# Editing a nanobody against a MoaD/ThiS family protein

The target was a bacterial MoaD/ThiS family protein: MLTVRLTPHLKRFFPVPDEVQVDATTLPEMVQRLDDLWPGLGFYVVDERGALRENVAIWVDGTRLLDRSRFGEPVRDGAVVHVMQALSGG

The starting nanobody, numbered sequentially rather than by an antibody scheme: QVQLVESGGALVQPGGSLRLSCAASGFTGIPLLMRWYRQAPGKEREWVAGMFPRIGETSYEDSVKGRFTISRDDARNTVYLQMNSLKPEDTAVYYCNVLKFENYWGQGTQVTVSS

Every structure and binding outcome here was computed, and none was measured.

Trial 1. Met34Val changed a residue in the binder's CDR1 loop that had no steady contact with the target. With this edit applied, predicted binding stayed about the same. Valine made no steady contact either, though the binder's Arg54 gained packing against the target's Asp36. The starting design remained the parent, the best design so far and the basis for the next edit.

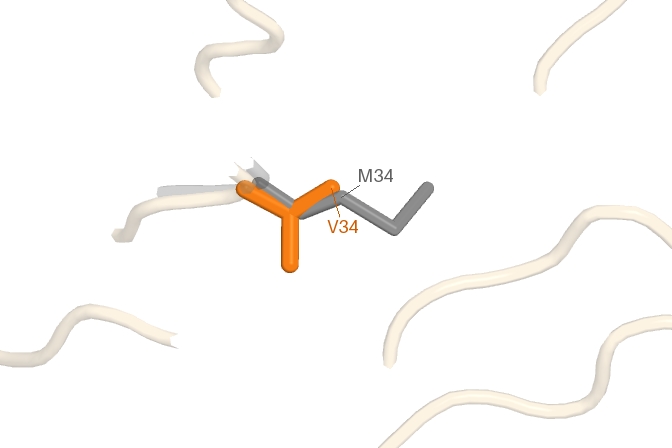
Met34Val, with the old side chain gray and the new one orange; target residues, blue in these close-ups, are too distant to appear here. Each close-up shows one of several predicted models, with close polar atoms joined by dashes; the text goes by what most predictions agree on, which may be fewer bonds.

Trial 2. Arg35Tyr replaced a CDR1 arginine that lay against the target's Arg49 and hydrogen-bonded to its backbone. The edited binder was predicted to bind less readily and was set aside. It had no reliable modelled position on the target, but a rigid ring may be a poor substitute for a long, flexible, positively charged chain.

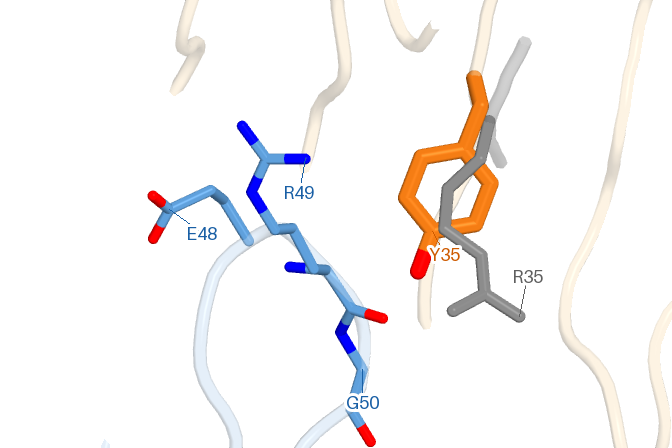
Arg35Tyr beside the target's Glu48, Arg49 and Gly50.

Trial 3. Phe101Gln removed a CDR3 ring that rested on Glu29, Gln32 and Arg33 of a target helix. In this variant the predicted interaction was weakened, so phenylalanine stayed. The complex was too uncertain to show new contacts. Polar side chains like those three have nonpolar stems, which a broad ring probably covers better than glutamine can.

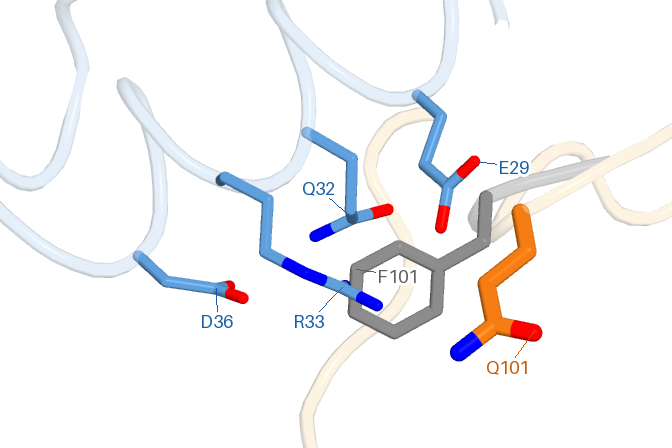
Phe101Gln with target residues Glu29, Gln32, Arg33 and Asp36.

Trial 4. Leu32His altered a CDR1 leucine that nestled against the target's Val31, Asp35, Gly42 and Val46, while its backbone hydrogen-bonded to the target's Gln32. This edit made predicted binding far worse and was dropped. No trustworthy arrangement emerged. A flat, polar ring plausibly fits this partly hydrophobic patch less well than a branched aliphatic side chain.

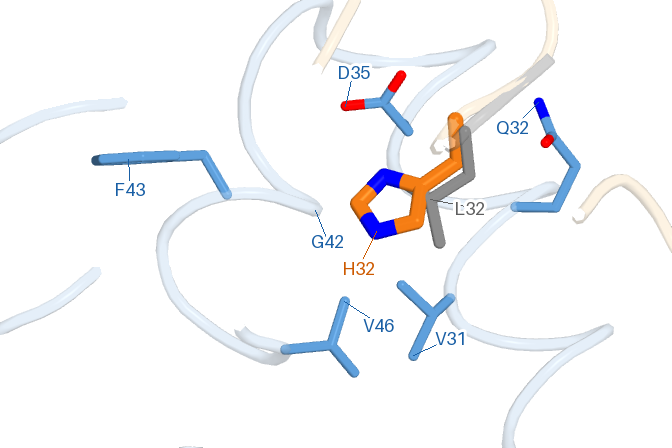
Leu32His among the target's Val31, Gln32, Asp35, Gly42, Phe43 and Val46.

Trial 5. Leu32Pro changed the same leucine, with its four packing partners and its backbone bond. The edit was predicted to strongly disfavor complex formation, and the parent stood. The binder's placement was again uncertain. Proline has less reach than leucine, constrains the loop and lacks a backbone NH, any of which could have hurt.

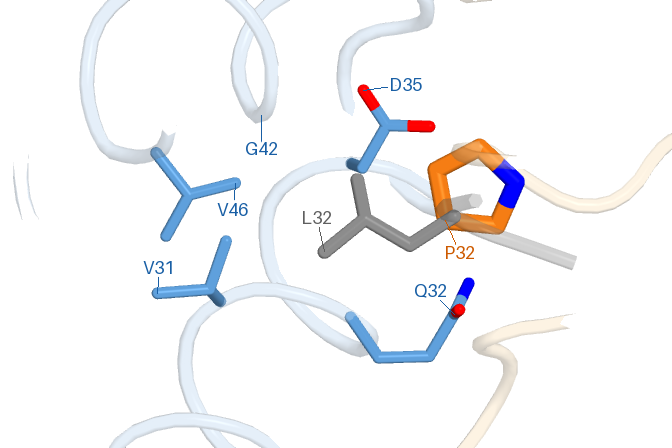
Leu32Pro near the target's Val31, Gln32, Asp35, Gly42 and Val46.

Trial 6. Glu57Arg reversed the charge of a CDR2 residue that leaned on the target's Phe43. Against the parent, the variant was predicted to bind far tighter, and it became the new parent. Arginine also leaned on Phe43, and the contact with the target's Gly42 passed from the binder's Leu32 to its Phe52. A positive side chain may suit both the aromatic ring and a surface carrying Asp47 and Glu48, although no new salt bridge appeared.

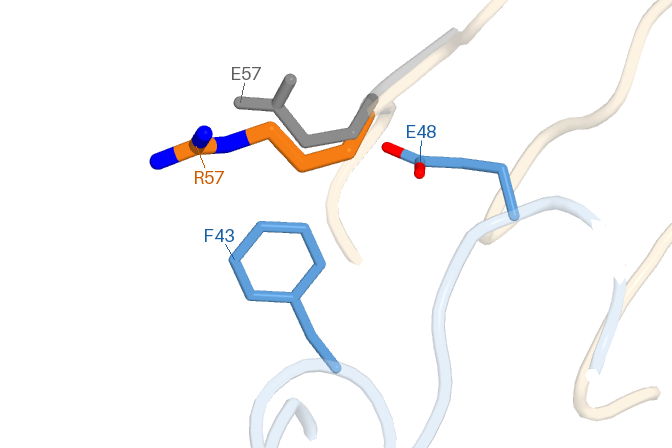
Glu57Arg with the target's Phe43 and Glu48.

Trial 7. Leu33Glu put an acid in place of a CDR1 leucine that packed against the target's Glu48. With this change, binding was expected to weaken sharply, so leucine was retained. No dependable structure of the complex resulted. The likely problem was trading a nonpolar contact for a negative charge, possibly partly buried, next to another.

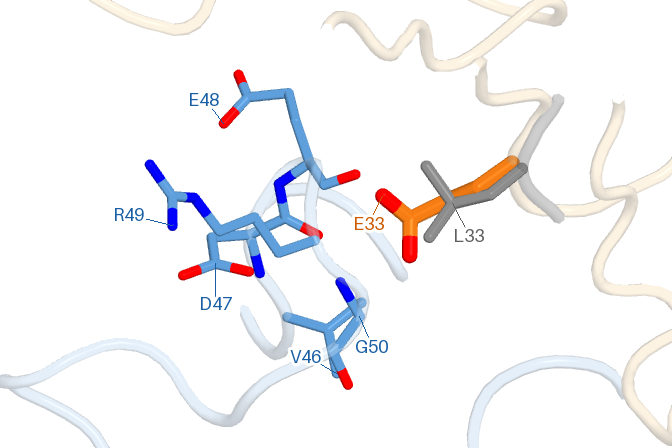
Leu33Glu facing the target loop from Val46 to Gly50.

Trial 8. Leu32Tyr enlarged the binder's Leu32, which in this parent touched the target's Val31 and Asp35 and kept its backbone bond to Gln32. The binder was now predicted to bind much less readily, and the edit was discarded. Its position on the target was unresolved. Together with histidine and proline, tyrosine suggested a site particular about leucine's shape.

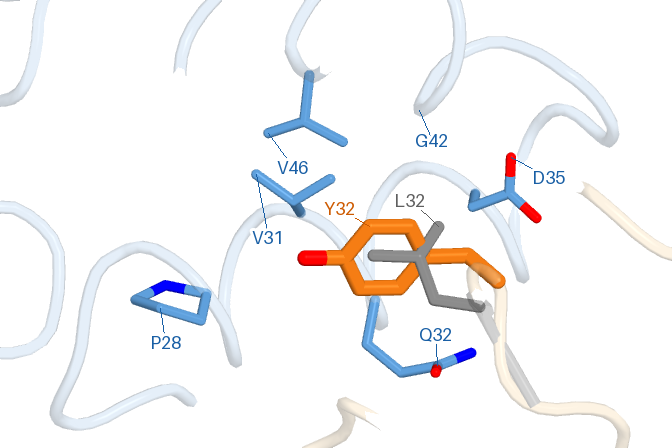
Leu32Tyr with target residues including Val31, Gln32, Asp35 and Val46.

Trial 9. Arg35Tyr was applied to the parent carrying Arg57, again replacing the arginine that packed on the target's Arg49 and bonded to its backbone. The modelled interaction was greatly weakened, and the parent was unchanged. Tyrosine lay against the target's Glu48 and Arg49 and hydrogen-bonded to the backbone of Gly50, while the binder's Phe52 lost contact with the target's Gly42. The new contacts apparently could not make up for losing the original bond and the positive charge.

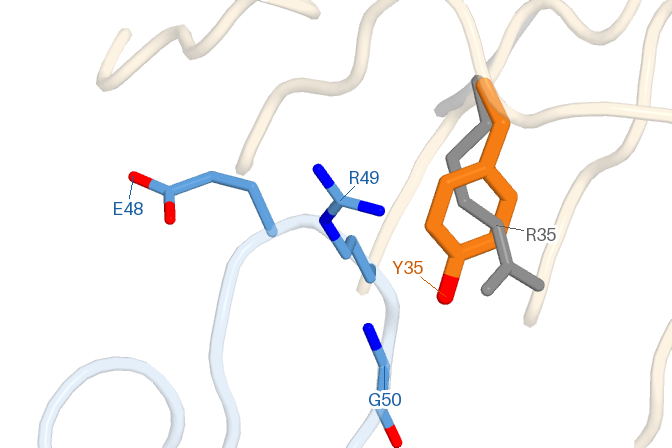
Arg35Tyr next to the target's Glu48, Arg49 and Gly50.

Trial 10. Arg35Gln swapped that same partner of the target's Arg49 for a shorter, neutral residue. The edit worsened predicted binding and was not kept. Glutamine only grazed the target's Glu48 and Arg49, and the binder's Phe52 again came off Gly42. An amide can donate hydrogen bonds, but this one probably lacked the reach to make arginine's.

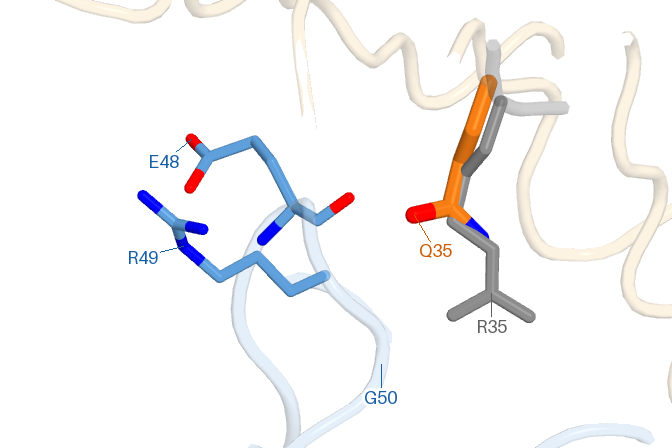
Arg35Gln alongside target residues Glu48, Arg49 and Gly50.

Trial 11. Ser59Asp changed a CDR2 serine that sat against the target's Glu48. The edit was predicted to favor complex formation and joined Arg57 in the parent. Aspartate kept the packing but brought its negative charge close to that of Glu48. Such a pairing would normally repel, so the contacts do not explain the gain.

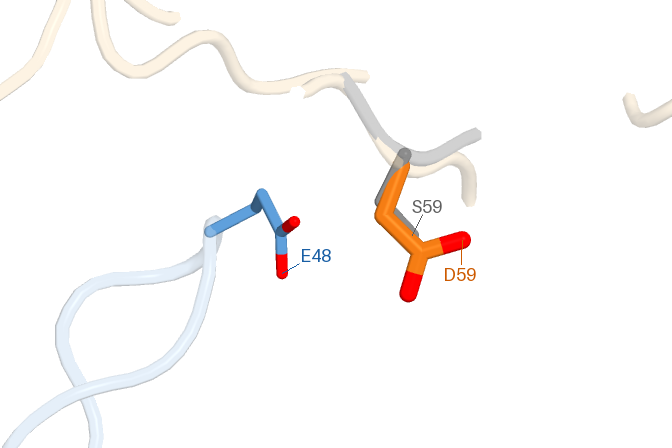
Ser59Asp beside the target's Glu48.

Trial 12. Leu32Tyr was tried on the parent carrying Arg57 and Asp59, where leucine still met the target's Val31 and Asp35 and bonded to Gln32. The variant was predicted to bind far more weakly than the parent and was rejected. Tyrosine kept those contacts and added packing on Gln32. The binder's Lys100 also settled against Gln32, and its Trp47 hydrogen-bonded to the backbone of the target's Glu48. These additions do not account for the loss, though the bulky ring may have fitted awkwardly.

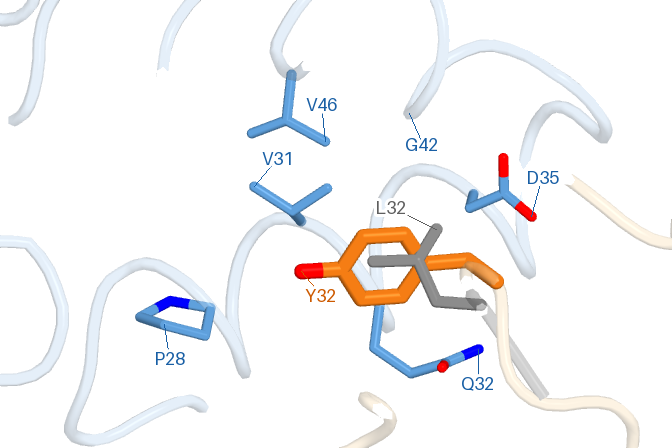
Leu32Tyr among target residues including Pro28, Val31, Gln32 and Asp35.

Trial 13. Leu99Ile moved the side-chain branch of a CDR3 residue that only brushed the target's Gln32. Once it was applied, predicted binding weakened, so leucine stayed. Isoleucine's contact was just as faint. The binder's Ile30 lost its backbone bond to Gln32, its Phe101 gained one, and its Arg54 added packing on the target's Asp36. Branching closer to the backbone may have shifted the loops unfavorably.

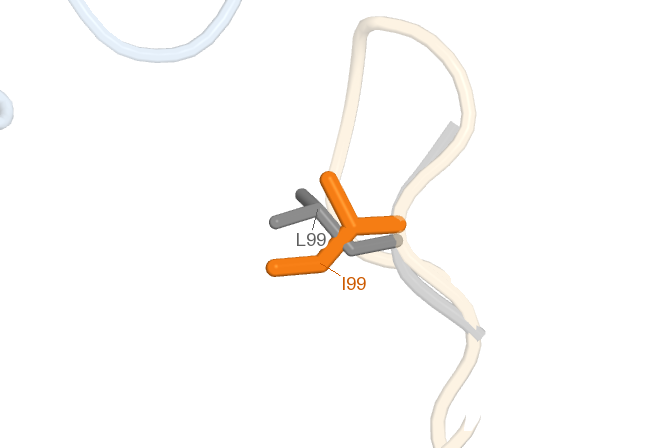
Leu99Ile, with no target residue near enough to be drawn.

Trial 14. Ile30Val trimmed a CDR1 residue whose backbone hydrogen-bonded to the target's Gln32. The binder was predicted to bind about as before, and the parent was retained. Valine preserved the bond, and because that contact uses the main chain, losing a side-chain carbon probably mattered little.

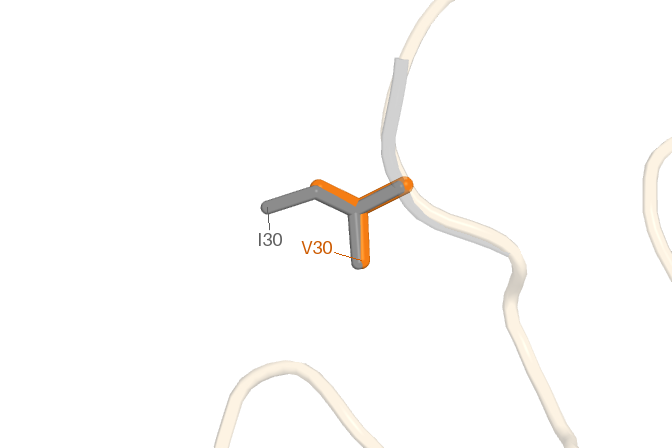
Ile30Val, with no target residue within drawing range.

Trial 15. Lys100Tyr replaced a CDR3 lysine that, in this parent, made only a glancing contact with the target's Gln32. In this variant the predicted interaction was strengthened, and Tyr100 was carried forward. The ring packed against Gln32, probably offering a broader, steadier surface than the mobile lysine had.

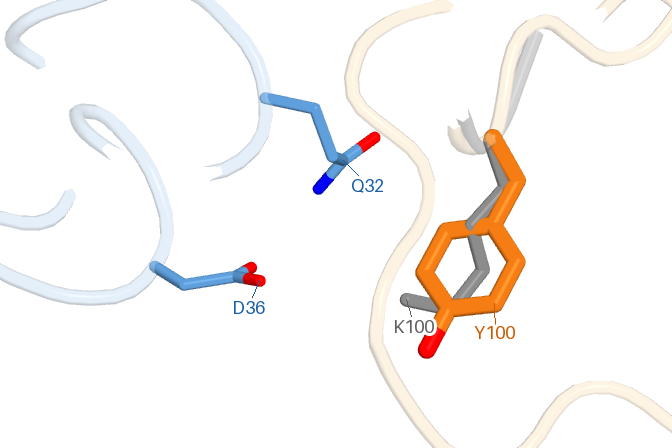
Lys100Tyr with the target's Gln32 and Asp36.

Trial 16. Glu102Thr removed a negative charge from a CDR3 position with no lasting target contact. The edit left predicted binding essentially alone and was not adopted. Threonine did not engage the target either, which suggested that this side chain contributed little to the interface.

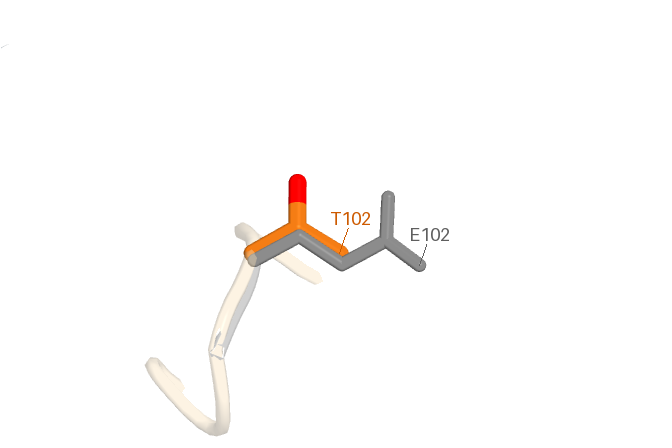
Glu102Thr, too far from the target for any of its residues to be shown.

Trial 17. Arg35Lys exchanged one basic residue for another at the position that packed on the target's Arg49 and bonded to its backbone. Complex formation was predicted to be largely unaffected, and arginine stayed. Lysine reproduced both contacts. The binder's Trp47 gained a bond to the backbone of the target's Glu48, while its Phe52 lost Gly42. Unlike tyrosine and glutamine, lysine offers a long chain with a positive tip, which seems to be what this site needs.

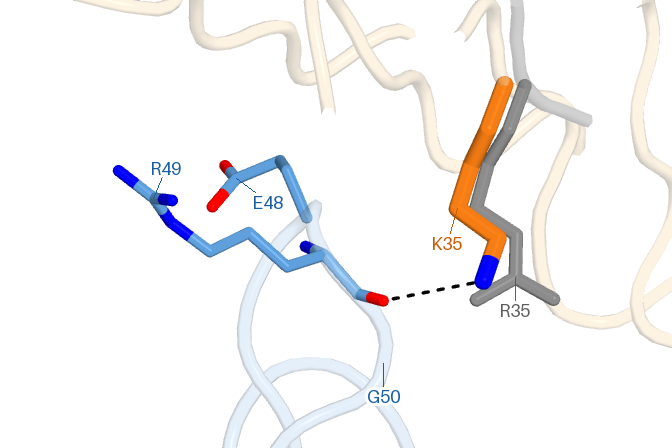
Arg35Lys against the target's Glu48, Arg49 and Gly50.

Trial 18. Met34Val was revisited on the parent carrying Arg57, Asp59 and Tyr100, where methionine still had no steady target contact. Variant and parent were predicted to bind about equally, so the parent stood. Valine also stayed clear of the target, consistent with a side chain that faces into the nanobody.

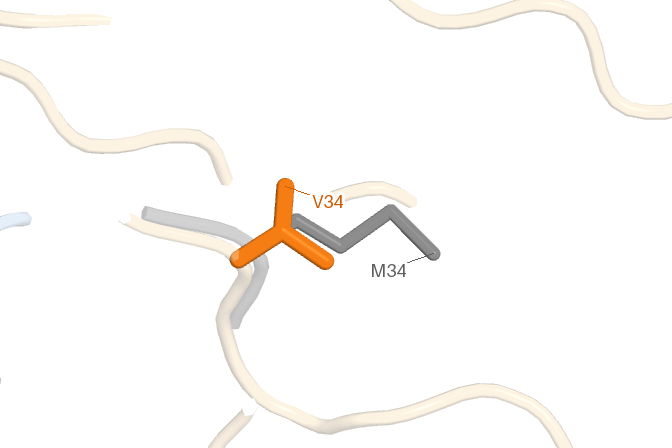
Met34Val, again with no target residue close enough to show.

The best design overall carried Glu57Arg/Ser59Asp/Lys100Tyr. It had a confidently modelled interface and was predicted to bind far better than the start.

Its sequence was: QVQLVESGGALVQPGGSLRLSCAASGFTGIPLLMRWYRQAPGKEREWVAGMFPRIGRTDYEDSVKGRFTISRDDARNTVYLQMNSLKPEDTAVYYCNVLYFENYWGQGTQVTVSS

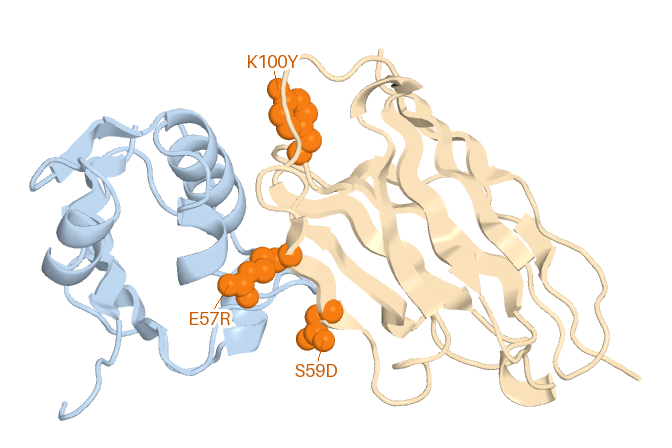
The final complex, with the target pale blue, the binder pale orange and the side chains that differ from the start as orange spheres.

Along the target helix from Glu29 to Asp36, the predictions favor leucine at binder position 32, against Val31 and Asp35, and aromatic rings at 100 and 101, both on Gln32. Binder positions 30 and 32 add backbone bonds to Gln32. The binder's Arg54, never edited, forms salt bridges with Asp35 and Asp36.

Around the target's Phe43 and the loop that follows, the predictions favor arginine over glutamate at binder position 57, leucine at 33, and arginine or lysine at 35 to reach the backbone of Arg49. The binder's Trp47, Phe52 and Ile55 also pack against this region but went untested. Aspartate is preferred to serine at 59, although the damage done by glutamate at 33 argues against adding acids near Glu48 as a rule.

The other changes the predictions disfavor are histidine, proline or tyrosine at binder position 32, tyrosine or glutamine at 35, isoleucine at 99 and glutamine at 101. Positions 30, 34 and 102 tolerated the substitutions tried, with no clear predicted gain.